# Substitutions in a minibinder against riboflavin kinase

The target is riboflavin kinase from Cyanophyceae (cyanobacteria), possibly a single domain of the protein. The site combines largely nonpolar strand residues with neighbouring helices and loops.

Target sequence: MNTDPSSKFFSTTATTSVTGKVVPGYQVASGLGKNSPYPAGTIALQTPHFAALGVDLSPFYPGTLNVSIAPYRFALLPPVTLHQVKWSPGHDAESFSFVPIRFIWQQQTAVGLIYYPCPETKIDHFQDPSVIELLLPKIRDITYGDRVTLIASASELIIKS

Starting design, an 80-residue helical minibinder: MSEEERLLREFRELIRELAERYGVSEEEVEDMLLDSMDRMPAPSPAAAMRMVLALYEAAPDPEKYFKRQRRRYRERRRRR

Predicted structure:
């Protein structure tokens, strides 16, 4: 609630900055087009379960904005991981990690979370090691192909070549 | 100043700002934020604190977010 929000979140922490390109969601070039484990509306279904476990996603648009940082890859040391969340009767329990980030596109800046379904709890879905999924407030007029900058704690986001 | 000391300073500043802006005692705001931290499965209190700070900063409508958190906190406290 202070007049300088850009300094509160990262003022005391070393940061990592990476530029990436907005991309559509995951697909496998199989010709079938149904390789995402998460149908439309998945975030909205998960939100009450996350809130019950202490992570209230109500600030965010209920969908991800995906950013490719290729050819770089990333790893996370997340400050919060929700373990074994049973968010749907049709899915086995899954774990989800969240990492705060600052998102910059043109003159717009926002704080959001990296959304990371932990791969060790998924059975058969590809997760591109260069695509970061973000929960953000709605960003108006952004389109696929736009270039954006992500800033996160260096202790929580690691960029690999 | 250590990273932990800076983090605590930011946390206390948030308490003061929320209390002043929304007319709630600092004691209640502190209890609310500590309750939020205790519910988070974080590897450390510092990690939970960073997440709470980030969520308050992320909220496009801070008053709506604060009132939602206060309502949930009061409901949980009433059940105890």

All structures and effects on binding described here are computed predictions, not measurements. Each variant is built from the baseline, the best design so far, and every substitution is in the binder.

## Variant 1: Q69K

Of the baseline and Q69K, the better predicted binder is the baseline. In binder helix 4, Q69 hydrogen-bonds to target D56, whereas lysine only grazes it. Binder R68 also loses its salt bridge to target D56 and its contact with target S58. A positive charge near an aspartate looks attractive, but here it seems to disturb an existing polar network.

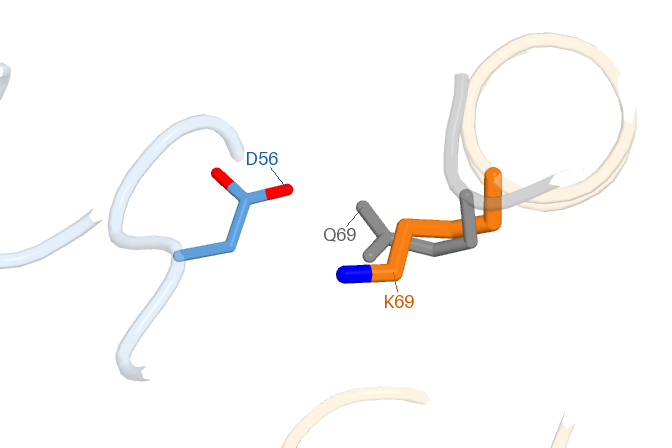
Q69K beside target D56, with the old side chain in gray, the new one in orange and the target in blue. Only one of the repeated predictions is pictured each time, with dashes for its possible hydrogen bonds; the description keeps to bonds found in a majority of the models.

## Variant 2: R6E

If tested, R6E is expected to come out level with the baseline. Arginine and glutamate at this helix 1 position both rest against target T12, suggesting that the contact depends little on charge. The baseline keeps R6.

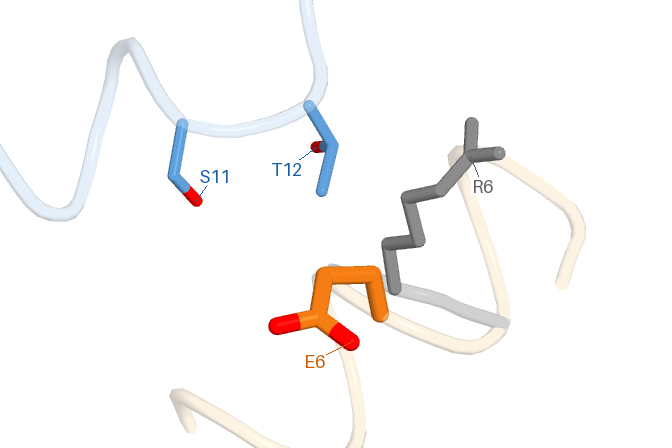
R6E with target S11 and T12.

## Variant 3: A59L

The short version for A59L: much worse predicted binding. Binder A59, in the loop after helix 3, lies against target P59. Leucine keeps that contact, while binder R68 loses touch with target S58. So small a change in contacts does not explain so large a drop.

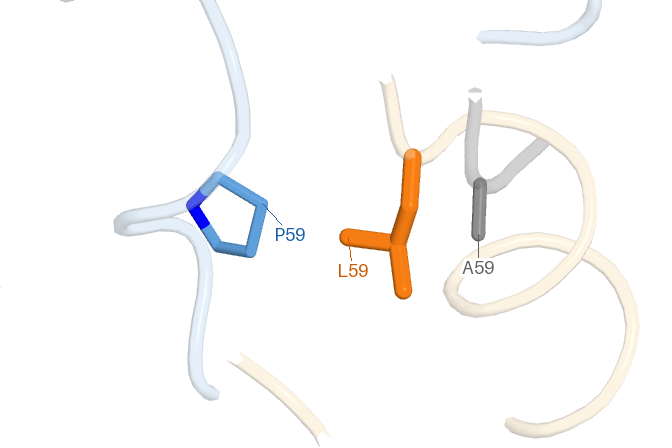
A59L with target P59.

## Variant 4: E3N

Built from the baseline, E3N is modelled as neither stronger nor weaker. In binder helix 1, E3 hydrogen-bonds to target T13, while asparagine merely brushes target T12. That hydrogen bond appears dispensable, but with nothing gained, E3 stays.

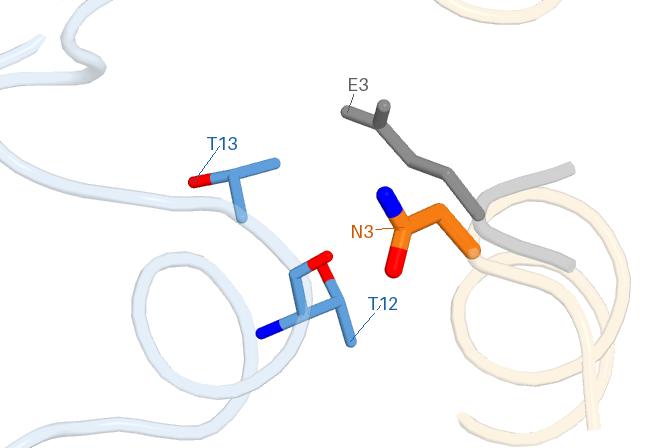
E3N with target T12 and T13.

## Variant 5: A42I/M51K

Between the baseline and A42I/M51K, the prediction favors the baseline by far. Binder loop residue A42 only skims target P79 and V80, but M51 in helix 3 sits against a hydrophobic patch of target V80, F98, P100 and L113. The variant cannot be placed reliably on the target. The cost of burying a charged lysine is a plausible cause, though isoleucine may contribute.

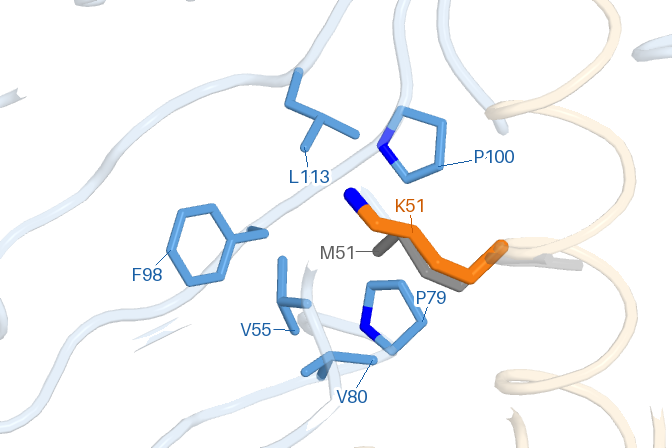
M51K, with the variant overlaid on the baseline's pose, near target V80, F98, P100 and L113.

## Variant 6: E10L

In a test, E10L is predicted to finish ahead of the baseline. In binder helix 1, E10 contacts target K8 and hydrogen-bonds to target S11. Leucine gives up that bond and lies against target K8 and T12. Binder R50 also gains packing against target F9, and binder R68 against target D56. Leucine probably suits the lysine's carbon chain and the threonine's methyl group, and it sheds water more easily than glutamate. E10L enters the baseline.

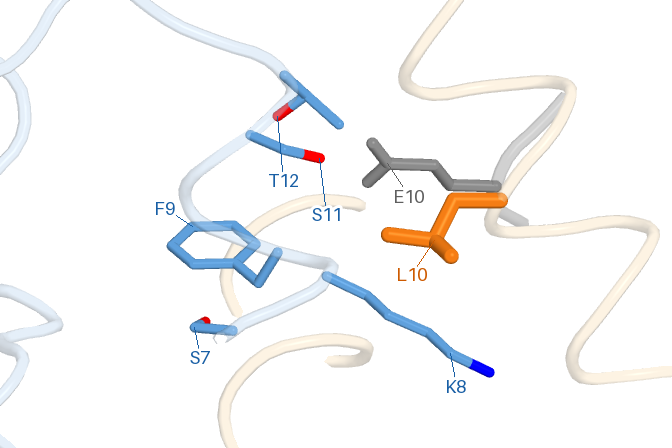
E10L with target K8, F9, S11 and T12.

## Variant 7: M51L

The prediction for M51L, in brief: likely no change. In helix 3, leucine retains methionine's contacts with target V80, P100 and L113 and trades target F98 for V55. Binder R72 gains a salt bridge to target D56, while binder P41 and P43 lose target V80 and P79, respectively. The patch seems to accept either nonpolar side chain. The baseline is unchanged.

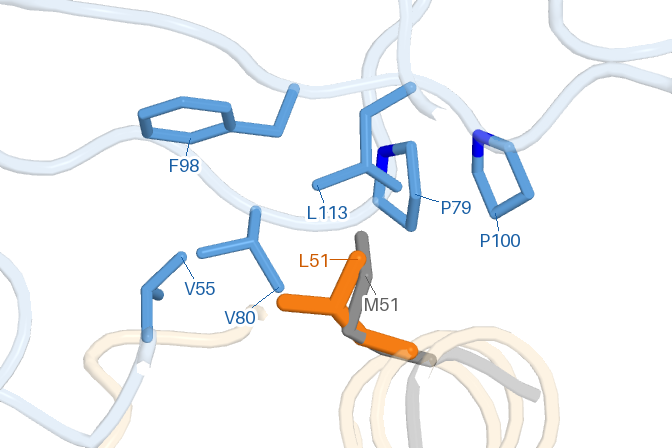
M51L among target V55, V80, F98, P100 and L113.

## Variant 8: S25P

S25P, made from the baseline, is predicted to bind about as well. Neither serine nor proline at this loop position makes lasting contact with the target, and the loop apparently tolerates the stiffer residue. The substitution is not kept.

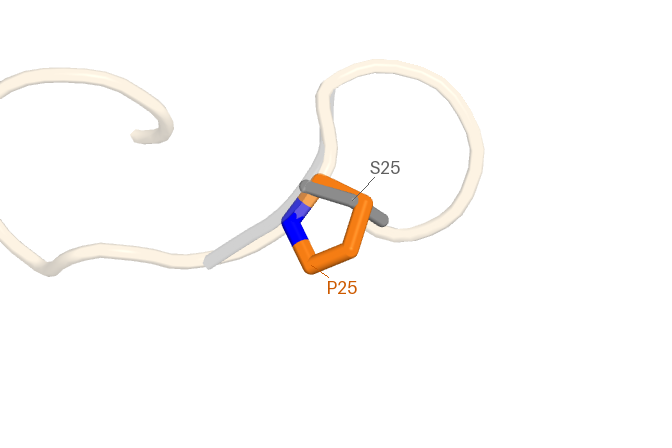
S25P, with no target residue near enough to draw.

## Variant 9: A59F

Of the baseline and A59F, neither is the better predicted binder. Phenylalanine keeps this loop position's contact with target P59 and adds target F60, and binder L55 reaches target L113. In exchange, binder P60 loses target P59, and binder R68 loses packing against target D56 and S58. These changes may cancel, and A59 stays. Since a ring fits, albeit in a newer baseline, size alone is unlikely to explain A59L.

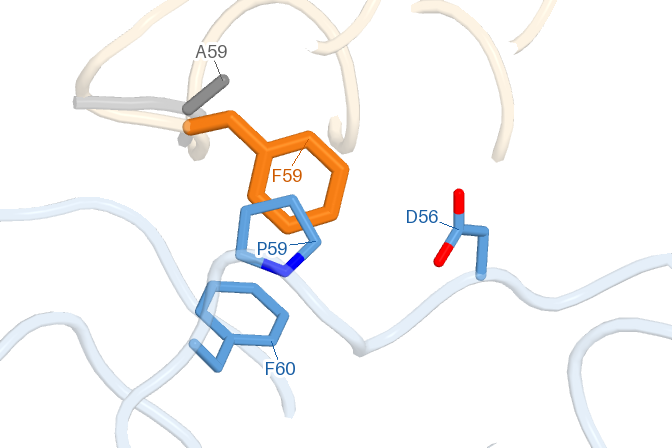
A59F with target D56, P59 and F60.

## Variant 10: L55W

If tested, L55W is expected to fall far behind the baseline. In binder helix 3, L55 rests on target F60. Tryptophan instead touches target V55, D56, P59 and L113 and hydrogen-bonds to the backbone of that aspartate. Binder L7, M51 and R72 gain contacts too, but binder A47 loses target P79, R50 loses target F9, and M51 loses target F98. The bulky indole may shift helix 3 out of its seat, at a cost the new contacts cannot repay.

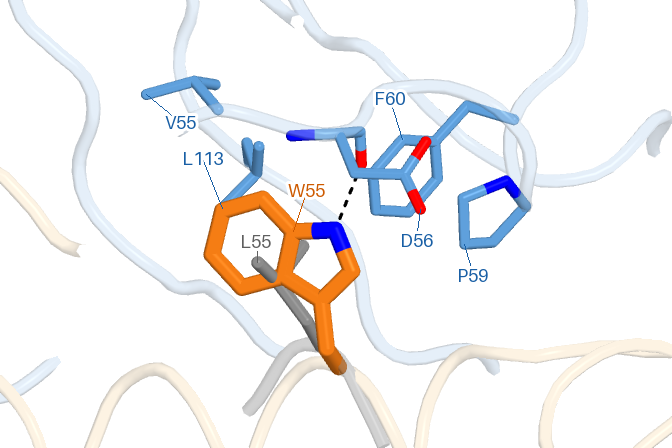
L55W with target V55, D56, P59, F60 and L113.

## Variant 11: R50Y/P60R

The short version for R50Y/P60R: far weaker computed binding. In helix 3, tyrosine lies against target F9, P100 and E156 but lacks arginine's salt bridge to that glutamate. In the following loop, P60R keeps contact with target P137 and loses target P59. Binder E3 and E57 lose hydrogen bonds, and binder M51 loses target F98. The missing salt bridge or the loss of proline's rigidity could be responsible; this variant cannot separate them.

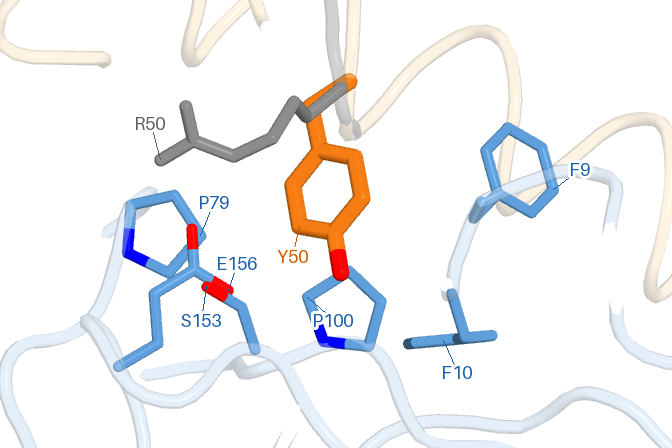
R50Y with target F9, P100 and E156.

## Variant 12: M51D/Q69R

Derived from the baseline, M51D/Q69R is predicted to be much the weaker binder. No dependable bound arrangement emerges. Aspartate brings charge to the hydrophobic patch that binder M51 covers, and arginine replaces the helix 4 glutamine that bonds to target D56. Both echo earlier setbacks involving charge at these positions, so either or both may be at fault.

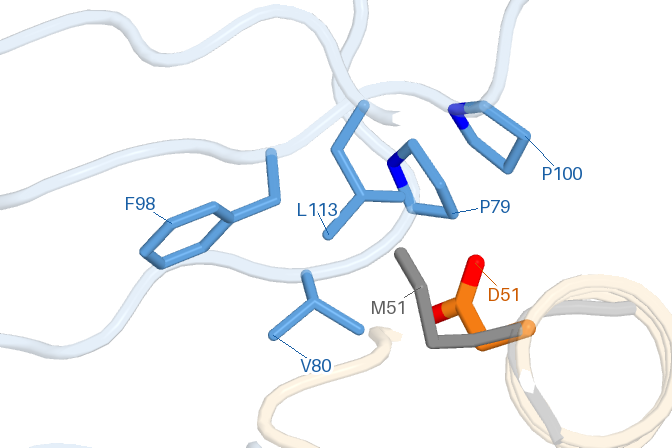
M51D, with the variant superimposed on the baseline's pose, near target V80, F98, P100 and L113.

## Variant 13: R50F/P60M

Of the baseline and R50F/P60M, the baseline is by far the better modelled binder. The variant's placement is too uncertain to read contacts from. Phenylalanine cannot form binder R50's salt bridge to target E156, and flexible methionine replaces the proline lying against target P59 and P137. Again the two positions change together, so neither can be singled out.

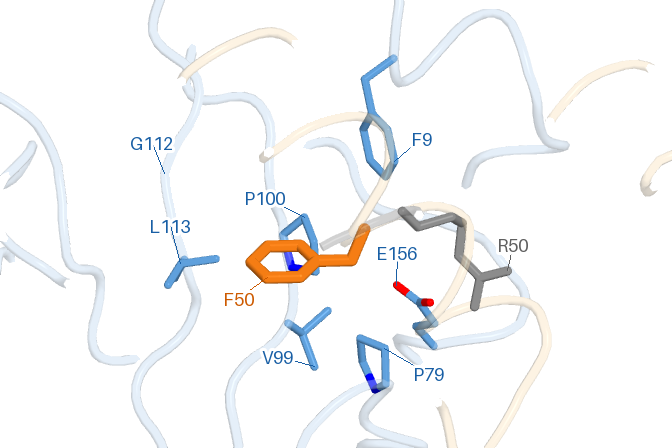
R50F, with the variant laid onto the baseline's pose, near target F9, P100 and E156.

## Variant 14: R6Q/A58Y

Put to a test, R6Q/A58Y is expected to trail the baseline badly. It has no reliable modelled position on the target. In the baseline, helix 1 residue R6 touches target T12, and helix 3 residue A58 fits against target F60 and V111. Because position 6 tolerates glutamate, crowding by tyrosine is the likelier cause, although A58Y is not tried alone.

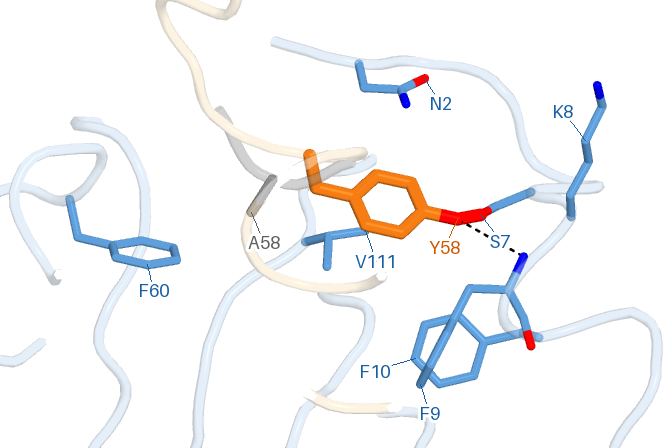
A58Y with target F9, F60 and V111.

## Variant 15: S36Q/M51L

The prediction for S36Q/M51L, in short: likely better binding. In binder helix 2, S36 has no consistent target contact, while the longer glutamine reaches target G54 and hydrogen-bonds to its backbone. Binder L51 sits against target V55, V80 and P100. Binder R39 gains target L53 and G54, and binder M40 gains target V55, though binder P41, P43 and R68 lose some packing. M51L alone is neutral on this same baseline, so the gain probably comes from S36Q, perhaps in concert with the leucine. Both are carried forward.

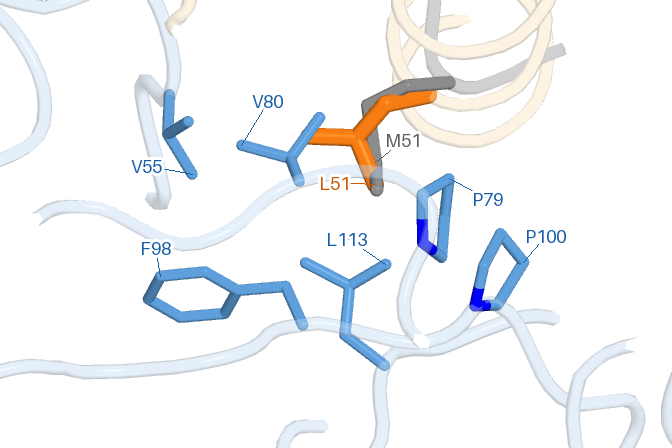
M51L with target V55, V80, F98, P100 and L113.

## The resulting design

The best design overall is E10L/S36Q/M51L. It is predicted to bind far better than the start, and its interface is modelled with confidence.

Final sequence: MSEEERLLRLFRELIRELAERYGVSEEEVEDMLLDQMDRMPAPSPAAAMRLVLALYEAAPDPEKYFKRQRRRYRERRRRR

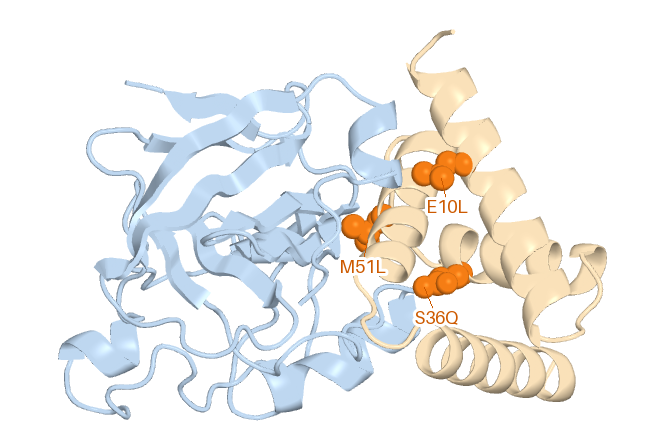
The final complex, with the target in pale blue, the binder in pale orange and the E10L, S36Q and M51L side chains as orange spheres.

## What this target wants from a binder

The predictions favor a nonpolar face on binder helix 3, with side chains of modest size: methionine or leucine at 51 against target V80 and P100, leucine at 55 against target F60, and alanine at 58 against target F60 and V111. Around this core they favor leucine at binder position 10, against target K8 and T12, and glutamine at 36, reaching the backbone of target G54. They also favor keeping binder Q69 and R68 on target D56 and, judging only from paired substitutions, binder R50 on target E156 and binder P60 on target P59 and P137.

Binder positions 3, 6 and 25 tolerate the substitutions tried, and 59 accepts alanine or phenylalanine. The predictions argue against tryptophan at 55, leucine at 59 and lysine at 69. With less certainty, because each comes with a second substitution, they also disfavor a charge at 51 and a large ring at 58.